User: What does the starting design look like against the molybdopterin synthase sulfur carrier subunit, a bacterial protein?

Target: MFNVTVEYFASLREQSGVDQEQVQVRARNYLELYRELQSKHGFDLDAAHVQVAVNDEFTLMSHPVQEGVRVVFIPPIAGG

Starting nanobody: QVQLVESGGGLVQAGGSLRLSCAASRSDIYVLRMGWYRQAPGKQRELVADITRRGKINYADSVKGRFTIARDNAKNTAYLQMNSLKPEDTAVYYCNADIIDDGARELWGQGTQVTVSS

Co-folded model of the target and the binder:
């Protein structure tokens, strides 16, 4: 179990209806975390097109989740 | 195509103030860090100040107490308030940002001249 804060940006913020939320999760990495939140909020965007920043640093989706981090999921800007 | 749009430079007498602005050209770009570097003739480019999205700030020792950096995340814009300017502050000031756009990328503005006369 990890306690993390998730911030939603651009279209993900619009789809979730919140700017951020605190969650407890068992996700091993940020890919699993995104998919869990995608299911919760109904995000349209496939994980392959989403990037993540953790504590103000670009982070790979495969990176392990750490306790107490701030996570931002970032949709692509391309596609207008 | 994301650009950094800079403004605010010019000529000012020692002791005066200037405010620089730097805006990313799109609001839907995630900007990790924004800041300024400066380069005087014959010198290497040096960090002046930067600020992360959550507000962590670094200042060069030479400007601490005189310069203040801030950012408005909604506008993807940073501001550098430069007070108590000295002739030694004369340089071209370049806005710099780290963004996430198909991976991490670094952007540079075109540079803005600041000239401090004695």
């Amino acid at each position: 179990m990890f306690n993390v804060t998730v911030e939603y940006f651009a279209s993900l913020r619009e789809q979730s209806g919140v700017d951020q939320e605190q969650v407890q999760v068992r996700a091993r990495n940020y890919l699993e975390l995104y998919r869990e939140l995608q299911s919760k909020h109904g995000f349209d965007l496939d994980a392959a097109h989403v990037q993540v920043a953790v504590n103000d640093e670009f982070t790979l989706m495969s990176h392990p989740v750490q306790e107490g981090v701030r996570v931002v999921f970032i949709p692509p800007i391309a596609g207008g | 195509q994301v650009q950094l749009v800079e403004s605010g430079g010019g000529l000012v007498q020692a002791g005066g103030s200037l405010r620089l602005s730097c805006a990313a050209s799109r609001s839907d770009i995630y900007v990790l860090r924004m800041g300024w570097y400066r380069q005087a003739p014959g010198k290497q480019r040096e960090l002046v100040a930067d600020i992360t999205r959550r507000g962590k700030i670094n200042y060069a020792d030479s400007v601490k107490g005189r310069f203040t950096i801030a950012r408005d995340n909604a506008k993807n814009t940073a501001y550098l308030q430069m007070n108590s300017l000295k002739p030694e502050d004369t340089a071209v000031y370049y806005c710099n940002a780290d963004i996430i756009d198909d991976g991490a990328r670094e952007l540079w503005g075109q540079g803005t001249q600041v000239t401090v006369s004695s």

Expert: Every structure and binding effect here is a computed prediction, not a measurement. Numbering runs sequentially along each chain, without an antibody scheme.

In the binder's CDR1 loop, Arg26, Asp28 and Ile29 gather around target Ile77, while Tyr30 lies against target Phe9, Val72 and Ile74. In CDR2, Arg53 forms a salt bridge with target Glu7, and Thr52 and Arg54 engage target Asp56. CDR3, including Ile100 and Ala104, covers target Gln51 and Phe58.

User: What does glutamate in place of binder Tyr30 do to binding?

Expert: It weakens predicted binding greatly. The binder shifts pose, and glutamate touches only Phe9, losing Val72 and Ile74. A charged side chain probably cannot replace a ring on this hydrophobic patch.

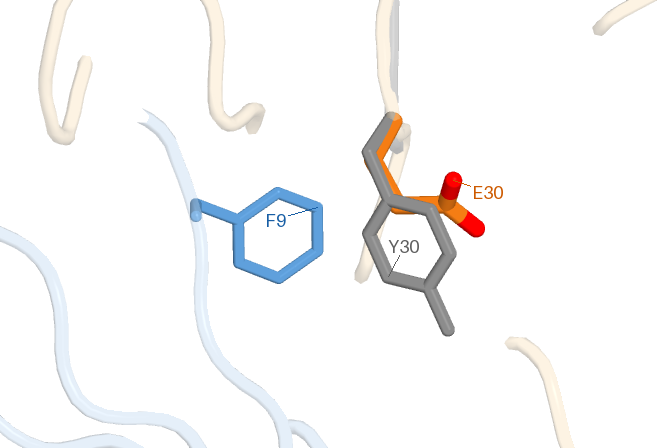
Glutamate in place of Tyr30 near Phe9, with the old binder laid onto the new pose (old side chain gray, new orange, target residues blue). Here and below, any dashes link polar atoms that lie close in one sampled model; a bond that most other predictions lack is treated as absent in the text.

User: Is leucine in place of binder Ala104 expected to increase affinity?

Expert: No, essentially no change is expected. Both side chains rest on target Phe58, and the extra bulk brings no evident benefit in this parent.

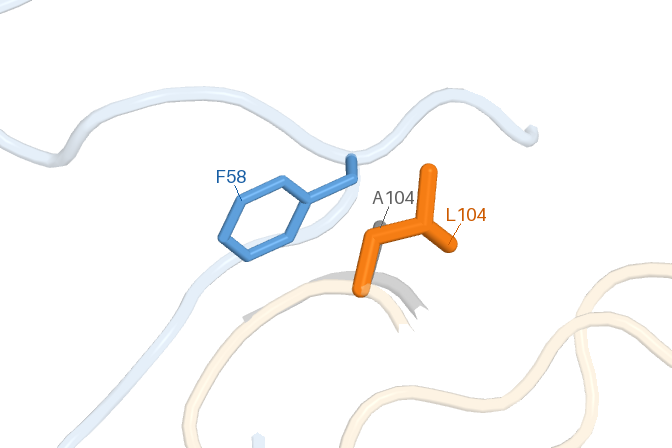
Leucine in place of Ala104, with target Phe58.

User: What is the net effect of glutamate in place of binder Ile29?

Expert: A large predicted loss in binding. Isoleucine sits against target Ile77, whereas the mutant has no reliable pose. Charge likely suits that nonpolar neighbour poorly.

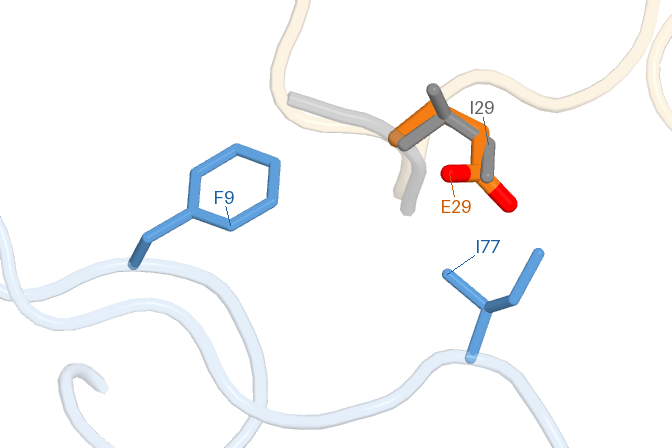
Glutamate in place of Ile29, laid onto the parent's pose, with target Phe9 and Ile77.

User: Could threonine in place of binder Asp102 cost some grip on the target?

Expert: No, the modelled grip stays about as before. Either residue only grazes target Gln51, so the charge seems to matter little.

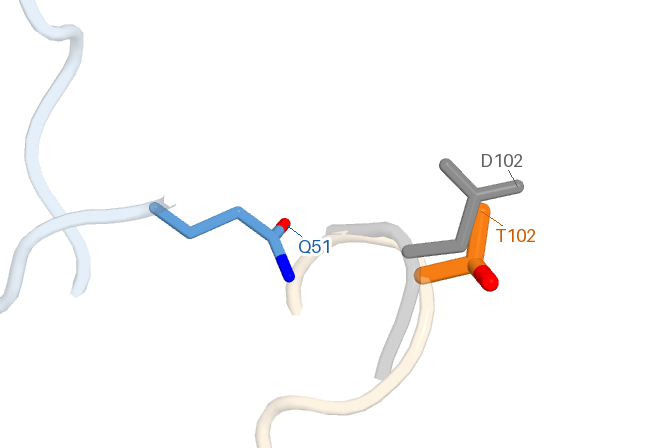
Threonine in place of Asp102, with target Gln51.

User: Does leucine in place of binder Arg53 favour binding or disfavour it?

Expert: It strongly disfavours predicted binding. Leucine cannot make arginine's salt bridge to target Glu7, which may be why no dependable pose emerges.

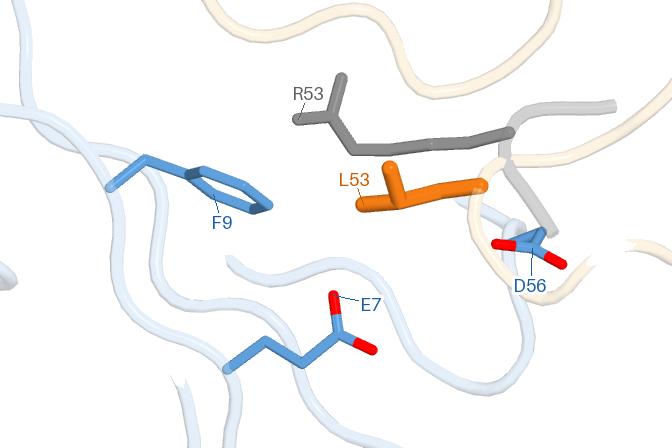
Leucine in place of Arg53, with target Glu7, Phe9 and Asp56.

User: What does arginine in place of binder Tyr30 do?

Expert: It sharply weakens predicted binding and leaves the pose uncertain. With both charges faring badly, the target's Phe9, Val72 and Ile74 patch appears to prefer an uncharged ring.

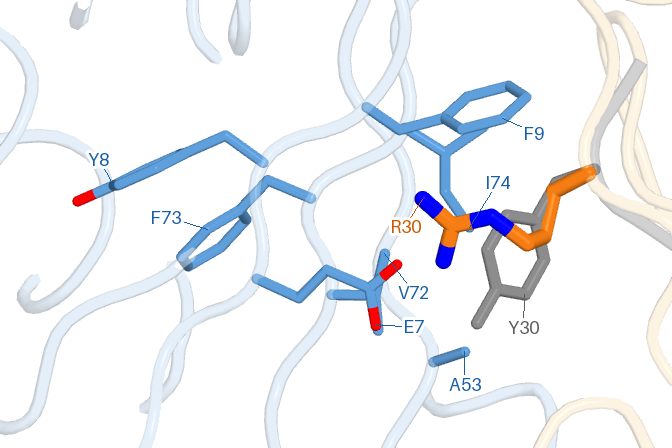
Arginine in place of Tyr30, laid onto the parent's pose, with target residues including Phe9, Val72 and Ile74.

User: Is serine in place of binder Asp101 expected to raise affinity?

Expert: No, it should stay about level. Contact with target Ile77 gives way to a backbone hydrogen bond with target Gln51, perhaps an even trade. The starting design remains the parent.

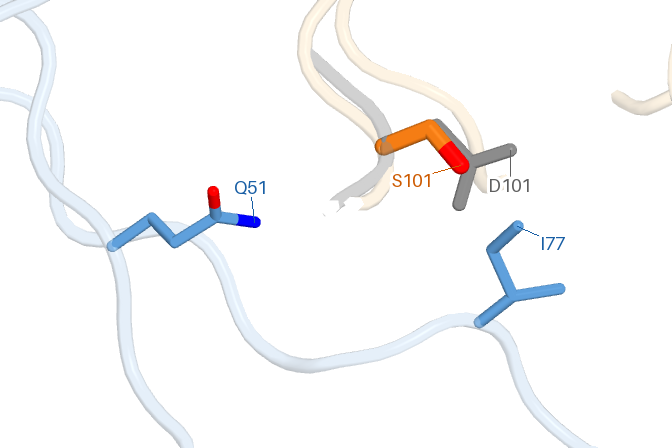
Serine in place of Asp101, with target Gln51 and Ile77.

User: What is the net effect of arginine in place of binder Ile100?

Expert: A net loss in predicted binding. Arginine keeps isoleucine's contacts with target Gln51, Phe58 and Ile74 and adds a hydrogen bond to Gln51. Binder Tyr30 and Leu32 also gain contacts, but binder Gly103 loses its backbone hydrogen bond to Gln51. That loss, or a charge beside hydrophobic residues, may outweigh the gains.

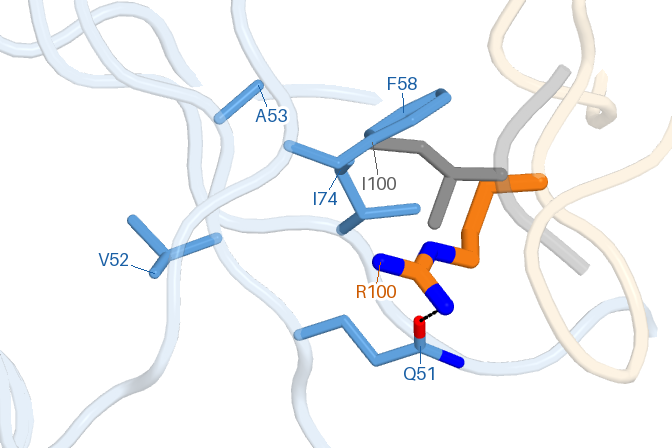
Arginine in place of Ile100, with target residues including Gln51, Phe58 and Ile74.

User: Could phenylalanine in place of binder Arg53 cost some grip?

Expert: Yes, the modelled grip loosens greatly, and no trustworthy pose is found. Like leucine, the ring cannot pair with target Glu7, suggesting that hydrophobic bulk is no substitute for the charge.

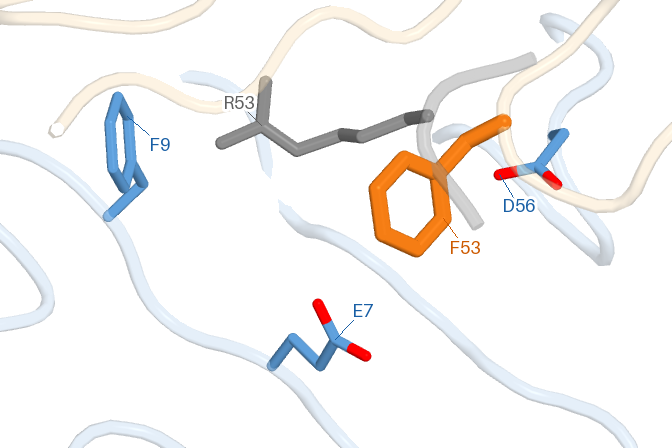
Phenylalanine in place of Arg53, with target Glu7, Phe9 and Asp56.

User: Does valine in place of binder Ile29 favour binding or disfavour it?

Expert: It favours predicted binding, and this mutant becomes the parent. Both residues touch target Ile77, so the contacts do not explain the gain. Valine may simply fit better while staying branched and nonpolar.

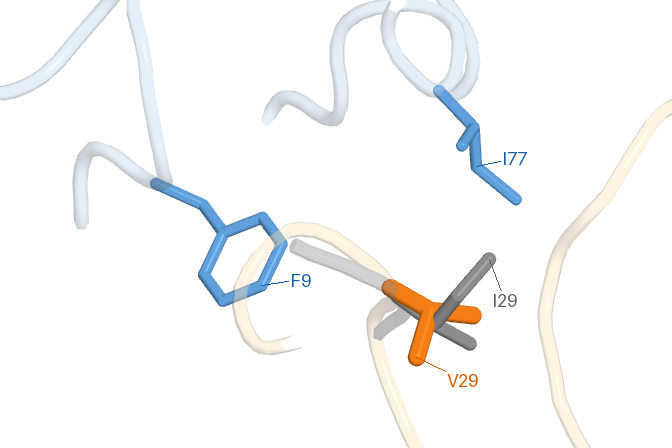
Valine in place of Ile29, with target Phe9 and Ile77.

User: What does threonine in place of binder Arg26 do to binding?

Expert: It weakens predicted binding severely, leaving no credible pose. In the Val29 parent, arginine lies along target Ile77 and hydrogen-bonds to the backbone of target Ala78. Threonine is probably too short to do the same.

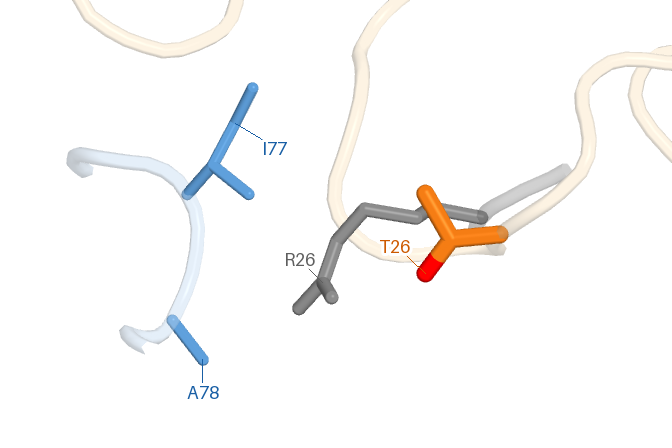
Threonine in place of Arg26, laid onto the parent's pose, with target Ile77 and Ala78.

User: Is histidine in place of binder Arg54 expected to increase affinity?

Expert: Yes, an increase is expected. Arginine touches target Asp56 and Arg70, putting like charges close together. Histidine keeps both contacts and hydrogen-bonds to target Glu7 and Asp56, with a backbone bond to Asp56 as well. Binder Leu32 also gains contact with Phe58, and Thr52 with Asp56. Relieved repulsion and the new bonds plausibly both help. The parent now carries Val29 and His54.

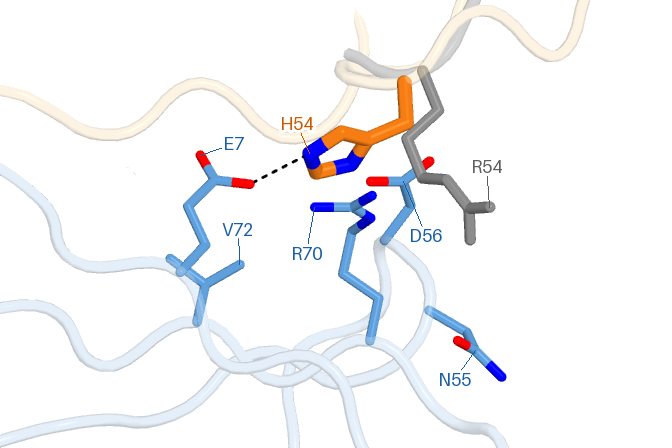
Histidine in place of Arg54, with target residues including Glu7, Asp56 and Arg70.

User: What is the net effect of leucine in place of Ala104 in this parent?

Expert: A net gain in predicted binding, so Leu104 is carried forward too. Like alanine, it rests on target Phe58, but binder Asp102 now gains a backbone hydrogen bond to target Gln51. The same substitution is neutral in the starting design, so its value seems to depend on Val29, His54 or both.

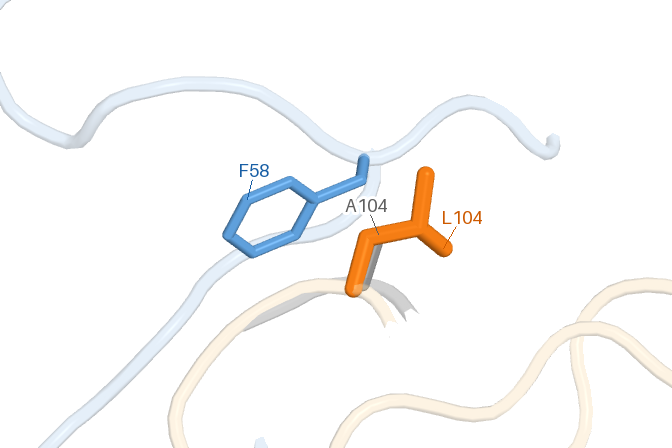
Leucine in place of Ala104, with target Phe58.

User: Could tyrosine in place of binder Leu104 cost some grip?

Expert: Yes, the modelled grip loosens a great deal. Tyrosine still meets target Phe58, but the bond from Asp102 to Gln51 disappears. The larger ring may push CDR3 out of position.

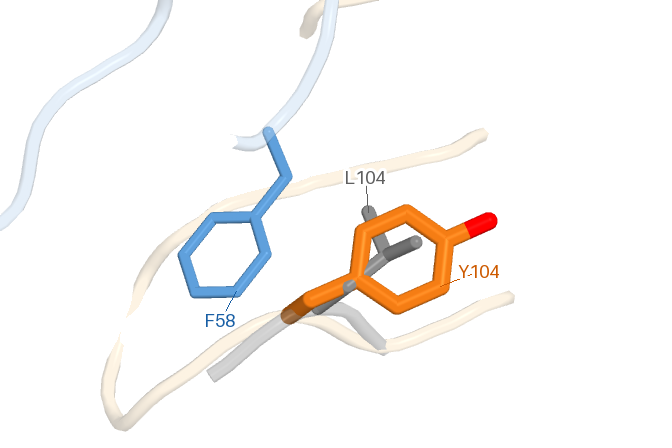
Tyrosine in place of Leu104, with target Phe58.

User: Does proline in place of binder Val29 favour binding or disfavour it?

Expert: It strongly disfavours predicted binding. Proline still touches target Ile77, but binder Arg26 loses its own contact there, and Asp102 loses its bond to Gln51. Proline's constrained backbone may distort CDR1, so being nonpolar is not enough.

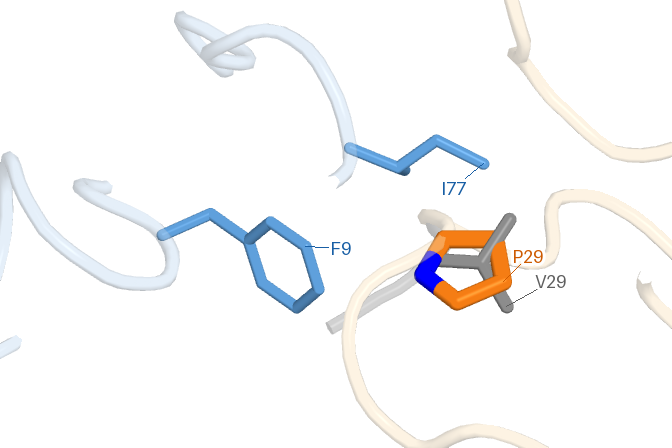
Proline in place of Val29, with target Phe9 and Ile77.

User: What does serine in place of binder Arg26 do to binding?

Expert: It weakens predicted binding. Arginine here touches target Ile77 and hydrogen-bonds to the backbone of Ala78 and Gly80, whereas serine makes no lasting contact. Binder Asp28 also loses its hydrogen bond to the Ala78 backbone, and Asp102 its bond to Gln51. As with threonine, short reach is the likely problem.

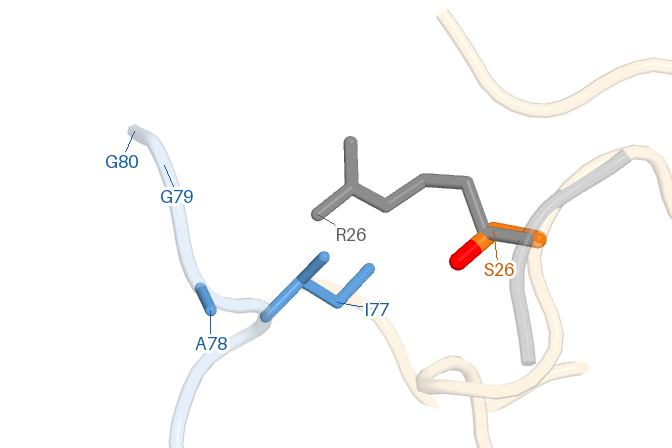
Serine in place of Arg26, with target Ile77, Ala78, Gly79 and Gly80.

User: Which design comes out best overall?

Expert: The one with valine in place of Ile29, histidine in place of Arg54 and leucine in place of Ala104. It is predicted to bind far better than the starting design, and its interface is modelled with confidence.

Final nanobody: QVQLVESGGGLVQAGGSLRLSCAASRSDVYVLRMGWYRQAPGKQRELVADITRHGKINYADSVKGRFTIARDNAKNTAYLQMNSLKPEDTAVYYCNADIIDDGLRELWGQGTQVTVSS

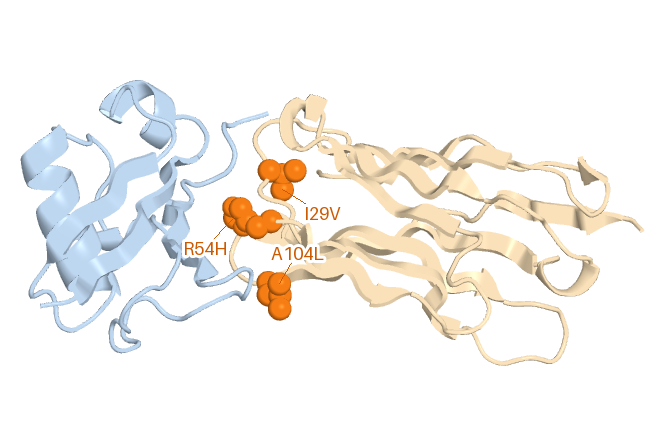
The whole final complex, with the target pale blue, the binder pale orange and the side chains that differ from the start as orange spheres.

User: So what does this target want from a binder?

Expert: The predictions favour uncharged side chains on its hydrophobic surfaces: tyrosine at binder position 30 against target Phe9, Val72 and Ile74, valine at 29 against Ile77, and isoleucine at 100 against Phe58 and Ile74. Leucine at 104 suits target Phe58, at least alongside Val29 and His54.

Around these, they favour a long arginine at 26 to reach the target's tail backbone, histidine at 54 to bond with Glu7 and Asp56 without repelling Arg70, and a CDR3 backbone placed to bond with Gln51. Arg53 also looks worth keeping, although its salt bridge to Glu7 is not among the final design's contacts. Binder positions 101 and 102 tolerate the small polar replacements tried in the starting design.

The predictions argue against glutamate or proline at 29, either charge at 30, arginine at 100, short side chains at 26, hydrophobic replacements at 53 and tyrosine at 104.